Designing a minibinder against a peanut cystatin domain-containing protein

The target was a cystatin domain-containing protein from Arachis hypogaea.

Target sequence: MATPSTEIIGGWNVIKDLSSPTVTEVAIFAIEKGSTDLKLERVLHGQSQVVSGFQYLLVLSATTGNESNKYLAIVLQPANKESELIFFAPYLI

Starting binder sequence: NLFSFTKKDMHEKMMEKMEEARKIVAKEGAGYSDEERDKMFMMMLAEIARELLAIYDASKAANQ

Here is the predicted structure of the unmutated complex.
Amino acid sequence: MATPSTEIIGGWNVIKDLSSPTVTEVAIFAIEKGSTDLKLERVLHGQSQVVSGFQYLLVLSATTGNESNKYLAIVLQPANKESELIFFAPYLI
Amino acid sequence: NLFSFTKKDMHEKMMEKMEEARKIVAKEGAGYSDEERDKMFMMMLAEIARELLAIYDASKAANQ
């Protein structure tokens, strides 16, 4: 199969193309479901896992007004079902 | 707790594990660059997420 991710962290595959339409759509979904006033700035990191569909673990940069902050999101995207936001919170190291 | 692991429980447990991970990174990654600590943190979060999602999925199946 074409170009699978070559790096695995805890059973997850690291996403190589963070700006792809697929990843961007998942990130926007997470922002819209997990917040009321955030706008996606860009996806900073991402991992996915195949489990009867996909699971995504994303670190997002998003803005409210002029303030830019990072967020962690976990999204389930079941095969042939609506996506579900499982976790959304500030990403603080 | 398989029978009662809800999405709210998942959120609370993930927050707890993230804080524990942050403390480990601060201590064990003190000599690393910011980029290296971030990568270490993400590796830990991926494992935590995998574990908690497995519990969440099992709880959903048990409540079907």
């Amino acid at each position: 199969m074409a170009t699978p991710s070559t790096e695995i962290i805890g059973g997850w595959n690291v996403i190589k193309d963070l700006s792809s339409p697929t990843v961007t759509e998942v990130a926007i979904f997470a922002i819209e479901k997990g917040s009321t006033d955030l706008k996606l700035e860009r996806v900073l990191h991402g991992q996915s896992q195949v489990v009867s569909g996909f699971q995504y673990l994303l670190v997002l940069s998003a803005t409210t007004g002029n303030e830019s902050n990072k967020y962690l999101a976990i999204v389930l995207q079941p095969a042939n079902k609506e996506s579900e936001l499982i976790f959304f919170a500030p990403y603080l190291i | 707790n398989l029978f009662s692991f809800t999405k709210k429980d998942m959120h609370e447990k993930m927050m707890e594990k993230m804080e524990e991970a942050r403390k480990i990174v601060a201590k064990e990654g003190a000599g690393y660059s910011d980029e290296e600590r971030d990568k270490m943190f993400m590796m830990m979060l991926a494992e935590i997420a995998r574990e908690l999602l497995a519990i969440y999925d099992a709880s959903k199946a048990a409540n079907q």

All structures and binding outcomes here were predicted from models of the target with the binder, and none was measured.

The first round tried A46I, in the binder's second helix, and predicted affinity rose sharply. Ala46 had rested against the target's Trp12 and made a backbone hydrogen bond to it. Isoleucine gave those up and lay against the target's His45 instead. Elsewhere, the binder's Met14 moved from target Ile74 to Leu72, its Met18 moved from Leu72 to Tyr91, and its Asp38 formed a salt bridge with Lys70. The larger, branched side chain probably filled space against the target's strands and reseated both helices. This variant became the parent sequence.

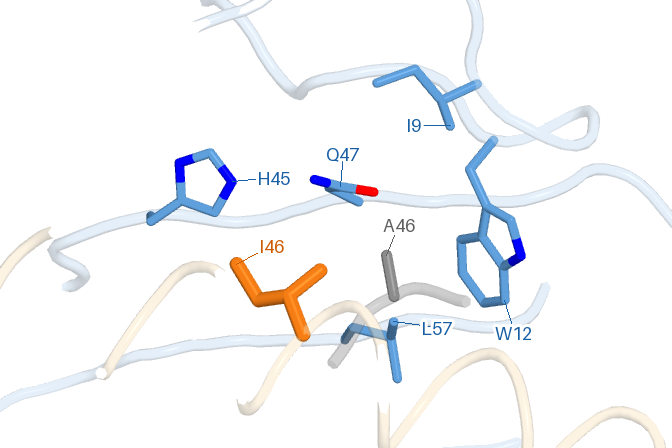
A46I near target Trp12, His45 and Leu57, with the old side chain in gray, the new one in orange and target residues in blue. In every panel, a dashed line is a polar contact in that particular model; some don't hold up in repeat predictions, and the text doesn't count them.

Round two changed L53R, also in the second helix, and the design ranked far worse. Leu53 had nestled among the target's Trp12, Gln55 and Ile74. Arginine hydrogen-bonded to Gln55 and reached Leu76, but left Trp12 and Ile74. A new hydrogen bond was apparently poor payment for losing that nonpolar packing and bringing a charge to a largely greasy patch. The change was dropped.

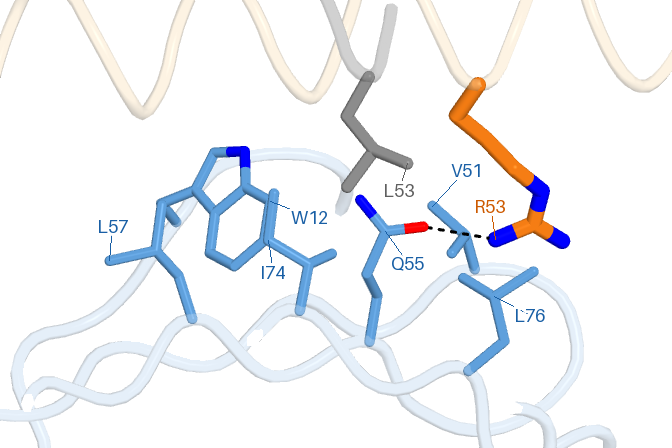
L53R among target Trp12, Gln55, Ile74 and Leu76.

With R22K, in the binder's first helix, predicted affinity held about level. Arg22 had donated a hydrogen bond to the backbone of the target's Leu92 and leaned on Ile93. Lysine lost the bond but lay along both of these loop residues. Either long, positively charged side chain seemed adequate here, and the parent sequence kept arginine.

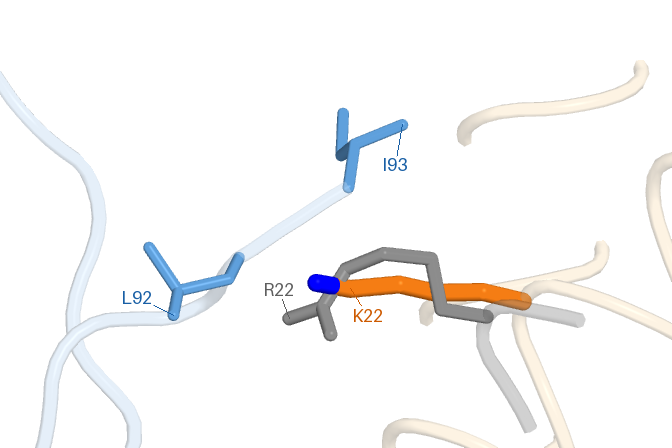
R22K beside target Leu92 and Ile93.

Next came K60Y, near the end of the second helix, which ranked about the same as the parent sequence. Lys60 had only grazed the target's Leu76 and Glu84, and tyrosine only brushed its Lys81. With so little contact before or after, the ring probably had nothing to contribute, and it was not kept.

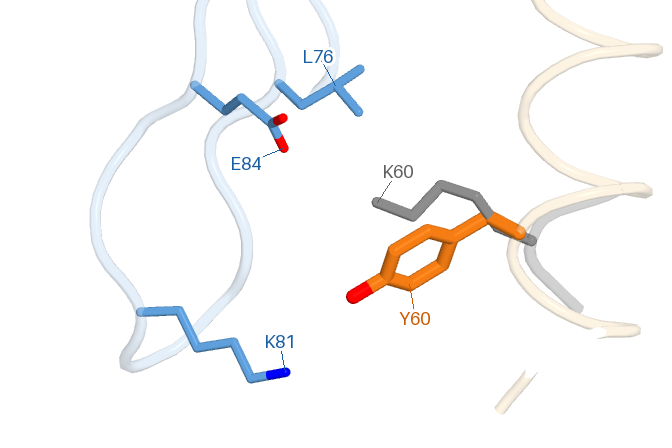
K60Y near target Leu76, Lys81 and Glu84.

R50M, in the second helix, was predicted to diminish binding greatly. Arg50 had stretched across the target's Trp12 and Leu57 and hydrogen-bonded to Gln47, while methionine held only Trp12. The first helix shifted too: binder Met14 and Met18 returned to their starting partners, Ile74 and Leu72, and Arg22 lost its bond to target Leu92. In this parent sequence, the cost may have come from losing Gln47 and Leu57 together with that wider rearrangement. Arginine stayed.

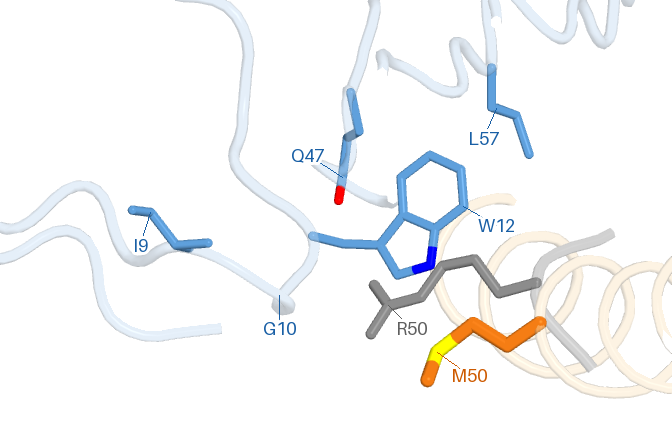
R50M with target Trp12, Gln47 and Leu57.

In round six, K7H lowered predicted affinity. Lys7, early in the first helix, had formed a salt bridge with the target's Glu84 and lain against Ile86. Histidine still touched both and hydrogen-bonded to Glu84, but the salt bridge was gone. Histidine is mostly uncharged at neutral pH, so the result suggested that the charge mattered. The parent sequence was unchanged.

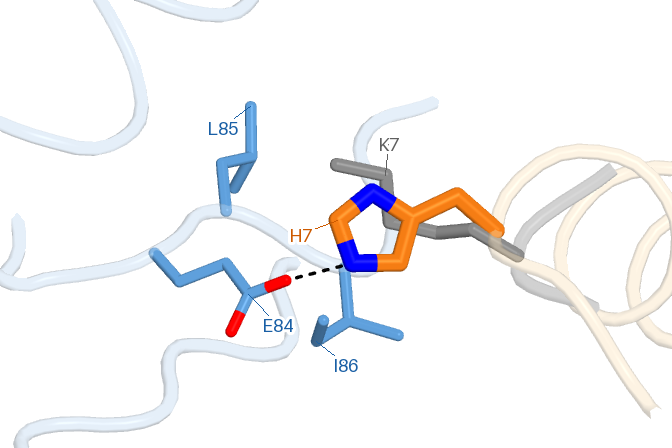
K7H beside target Glu84 and Ile86.

K7F, at the same position, also ranked worse. Phenylalanine settled against the target's Leu85 and Ile86 but offered nothing to Glu84. Extra packing elsewhere, including binder Tyr56 against target Leu76, did not make up the difference. Both replacements had given up the salt bridge, which strengthened the inference that a positive charge suited this spot, and lysine remained.

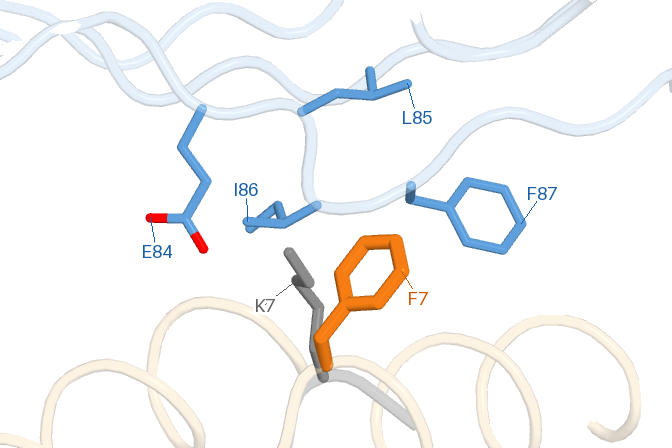
K7F next to target Glu84, Leu85 and Ile86.

Round eight made R50G, and predicted affinity fell steeply. Glycine was left with only a faint touch on the target's Trp12, without arginine's packing on Leu57 or its hydrogen bond to Gln47. The binder's Asp38 also lost its salt bridge to target Lys70. Removing the side chain probably left this surface uncovered, and glycine's flexibility tends to destabilize a helix as well. It was discarded.

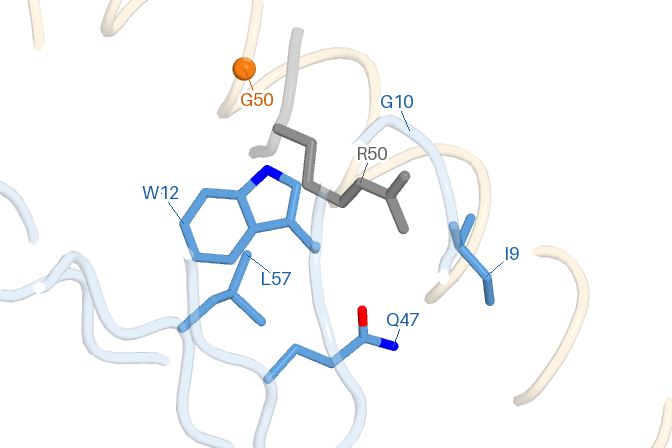
R50G near target Trp12, Gln47 and Leu57.

A49L, in the second helix, brought a large decrease in predicted affinity. Ala49 had sat against the target's Leu57, and leucine reached Trp12 and Ile74 in addition. Its neighbors changed partners, however: binder Met14 left target Leu72, Met18 left Tyr91, and Asp38 parted from Lys70. A plausible reading was that the space fitted a methyl group, and that anything larger pushed the helices out of their preferred position. More local contact had not improved the prediction, and alanine was retained.

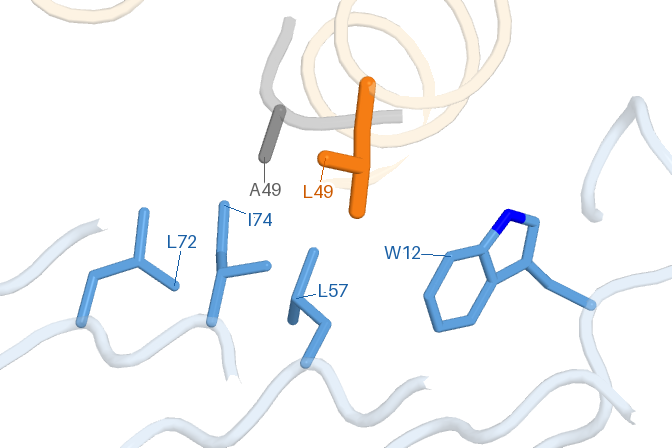
A49L among target Trp12, Leu57, Leu72 and Ile74.

The tenth round tested F41Y, earlier in the second helix, and it ranked worse. Tyrosine rested on the target's Tyr91 and Ile93 just as Phe41 had, but the binder's Arg22 lost its hydrogen bond to the backbone of target Leu92. The added hydroxyl may have fitted poorly beside this loop. The contacts gave no firm explanation, since R22K had lost the same bond at no apparent cost. The change was set aside.

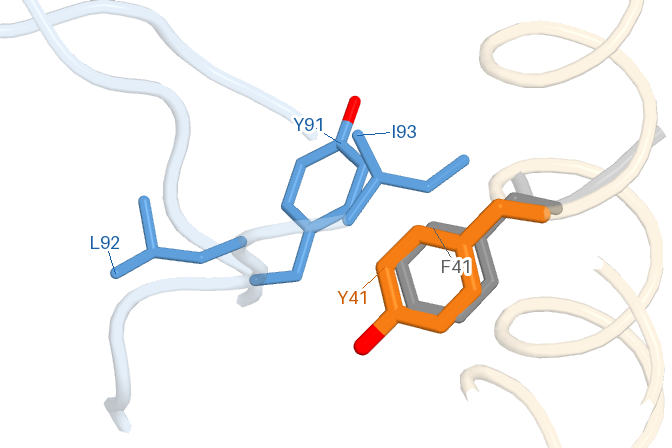
F41Y with target Tyr91, Leu92 and Ile93.

For A49E, predicted affinity dropped a long way. Where Ala49 had touched the target's Leu57, no new contacts could be assigned, because the variant could not be placed reliably on the target. Glutamate would presumably have brought both bulk and an unpaired charge into a tight, nonpolar space. That agreed with the leucine result, and position 49 stayed alanine.

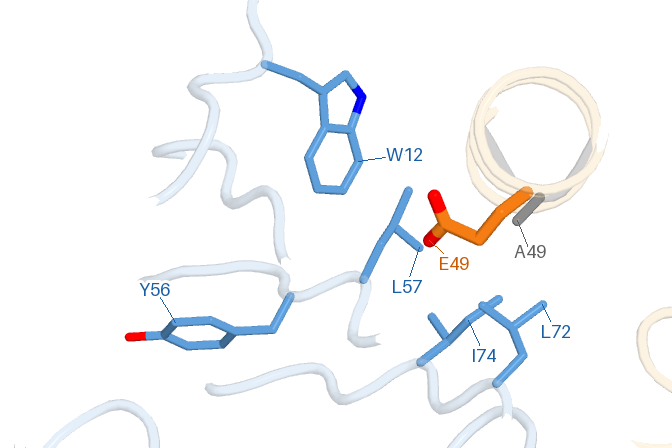
A49E, laid onto the parent sequence's pose, near target Trp12, Leu57, Leu72 and Ile74.

Round twelve introduced Y56I, late in the second helix, and predicted affinity decreased. Tyr56 had lain against the target's Ile86, whereas isoleucine found no lasting partner. The neighboring binder residue, Asp57, also lost a hydrogen bond to target Gln55. Isoleucine is hydrophobic but probably lacked the ring's reach, so the parent sequence kept tyrosine.

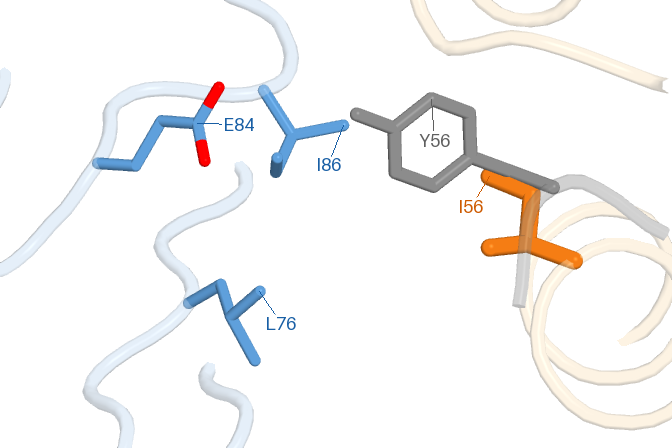
Y56I near target Leu76, Glu84 and Ile86.

F41I likewise ranked below the parent sequence. Phe41 had covered the target's Tyr91 and Ile93, and the shorter isoleucine stayed in touch with neither. Taken with F41Y, this suggested that the loop was best met by a broad aromatic ring without a polar tip. Phenylalanine was kept.

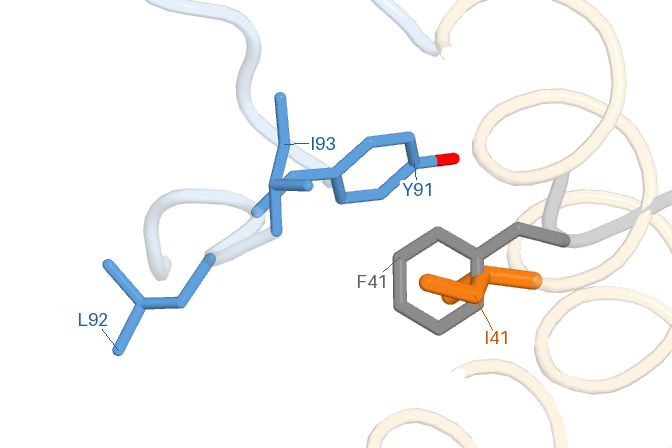
F41I beside target Tyr91 and Ile93.

K60V left predicted affinity essentially unchanged. Lysine's marginal contact with the target's Leu76 and Glu84 disappeared, and valine made no stable contact in its place. Lysine, tyrosine and valine had now performed alike, as would be expected at the fringe of an interface. The change was not carried forward.

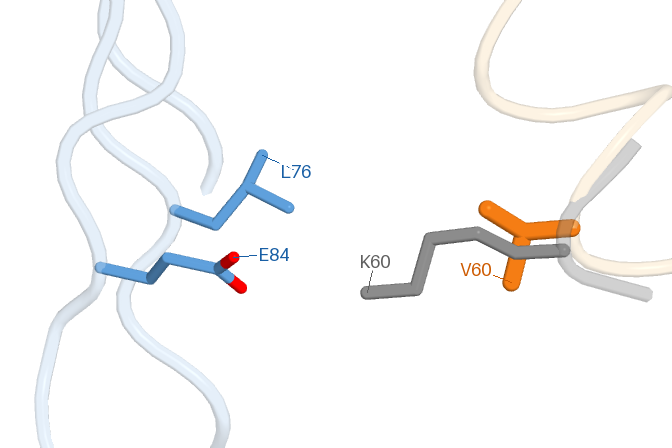
K60V near target Leu76 and Glu84.

Round fifteen made M14F, in the first helix, which was predicted to boost binding greatly. Met14 had touched the target's Leu72 and Phe87, and phenylalanine kept both while extending to Ala89. Around it, binder Lys7 gained a hydrogen bond to the backbone of target Leu85, Met10 shifted from Ile86 to Phe87, and Ile46 reached Val59. The binder's Asp38 lost its salt bridge to Lys70, and its Ala49 left Leu57. A flat, rigid ring probably covered this hydrophobic patch better than flexible methionine, enough to outweigh those losses. The variant, carrying M14F+A46I, became the new parent sequence.

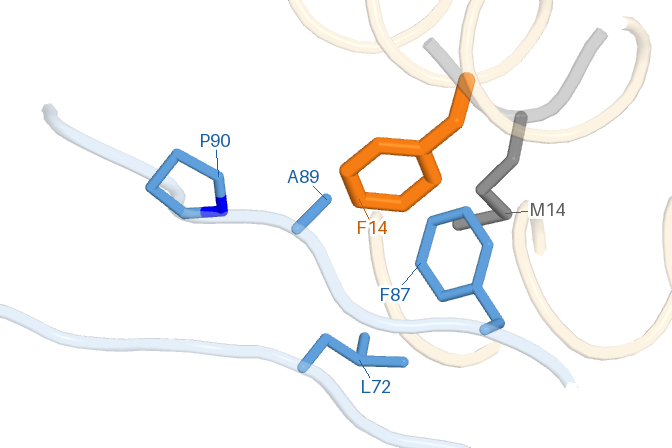
M14F against target Leu72, Phe87 and Ala89.

On that background, D38M reduced predicted affinity. Asp38, near the start of the second helix, had touched the target's Ile93, and methionine did the same, so the contacts did not explain the decline. Aspartate may have benefited from the nearby positive charge of target Lys70 even without a salt bridge. It remained in the parent sequence.

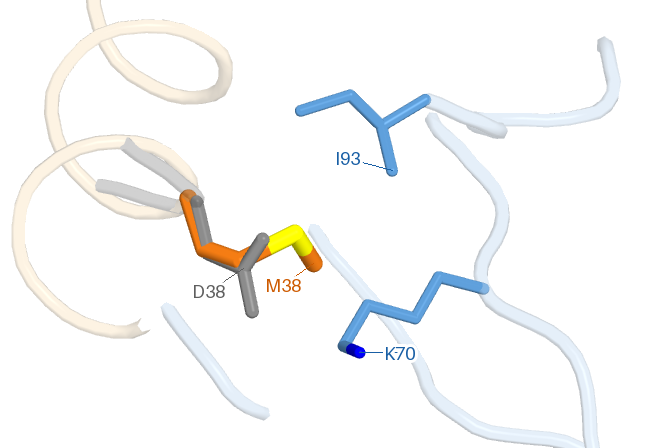
D38M near target Lys70 and Ile93.

Round seventeen tried R50M again, and this time it ranked about level with the parent sequence. Arg50 had been lying across the target's Ile9, Trp12 and Leu57, with hydrogen bonds to Gln47 and the Ile9 backbone. Methionine lost Ile9 and the hydrogen bonds but packed against Trp12, Gln47 and Leu57, and the rest of the interface held. Phe14, the only sequence difference from round five, perhaps steadied the binder enough for methionine to cover the patch. The effect of a change could thus depend on a residue in the other helix. With no gain, arginine was kept.

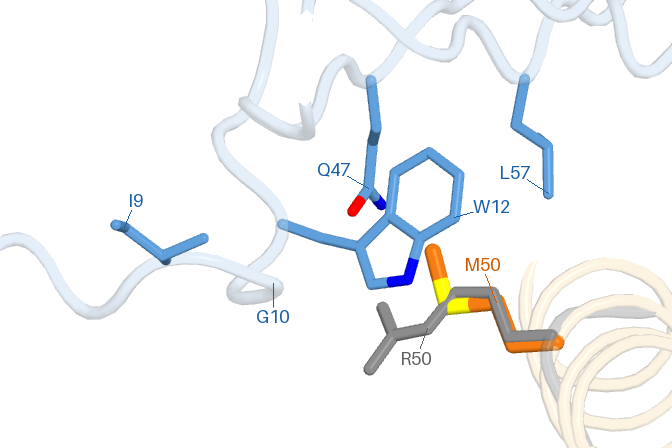
R50M in the Phe14 background, with target Ile9, Trp12, Gln47 and Leu57.

M15K, in the first helix, made no clear difference to predicted affinity. Met15 had scarcely reached the target's Pro90, and lysine had no consistent partner. The binder's Asp38 also slipped off target Ile93 without evident cost. Position 15 appeared to lie outside the important contact surface, and the change was not adopted.

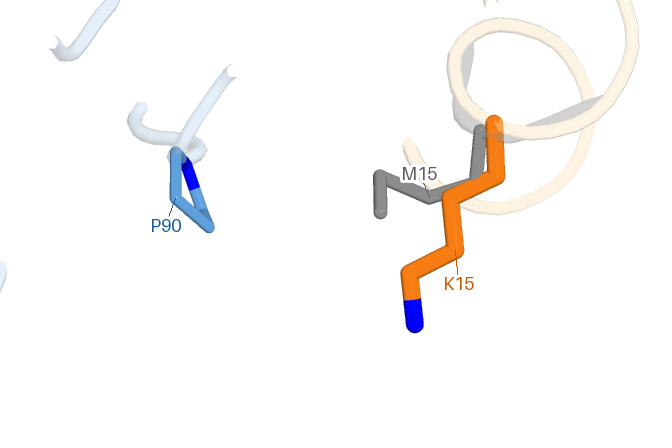
M15K near target Pro90.

The best design overall was M14F+A46I, whose predicted affinity was far higher than that of the starting binder and whose interface was modeled with confidence.

Final binder sequence: NLFSFTKKDMHEKFMEKMEEARKIVAKEGAGYSDEERDKMFMMMLIEIARELLAIYDASKAANQ

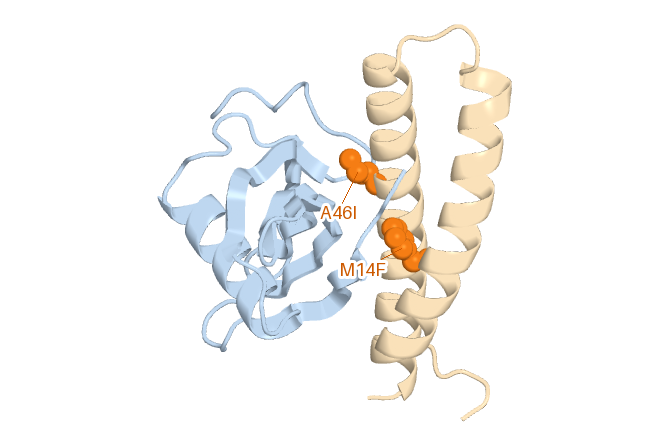
The whole final complex, with the target in pale blue, the binder in pale orange and the side chains that differ from the start as orange spheres.

Against this target, the predictions favored two helices laying closely fitted hydrophobic side chains across its strands. The large gains came from phenylalanine at binder position 14, over target Leu72, Phe87 and Ala89, and isoleucine at 46, over His45, Leu57 and Val59. Leucine was preferred at 53, among target Trp12, Gln55 and Ile74, and a small alanine at 49. Aromatic rings suited either side of this core, with phenylalanine at 41 against target Tyr91 and Ile93, and tyrosine at 56 against Ile86.

Around the core, the predictions favored lysine at binder position 7, paired with target Glu84, and aspartate over methionine at 38. Position 50 called for a long side chain spanning target Trp12, Gln47 and Leu57; arginine served in both backgrounds, and methionine only alongside Phe14. Positions 15, 22 and 60 tolerated the replacements tried. The predictions argued against charge at 49 or 53, bulk at 49, glycine at 50, an uncharged residue at 7, a hydroxyl on the ring at 41, and shortening the aromatic side chains at 41 or 56.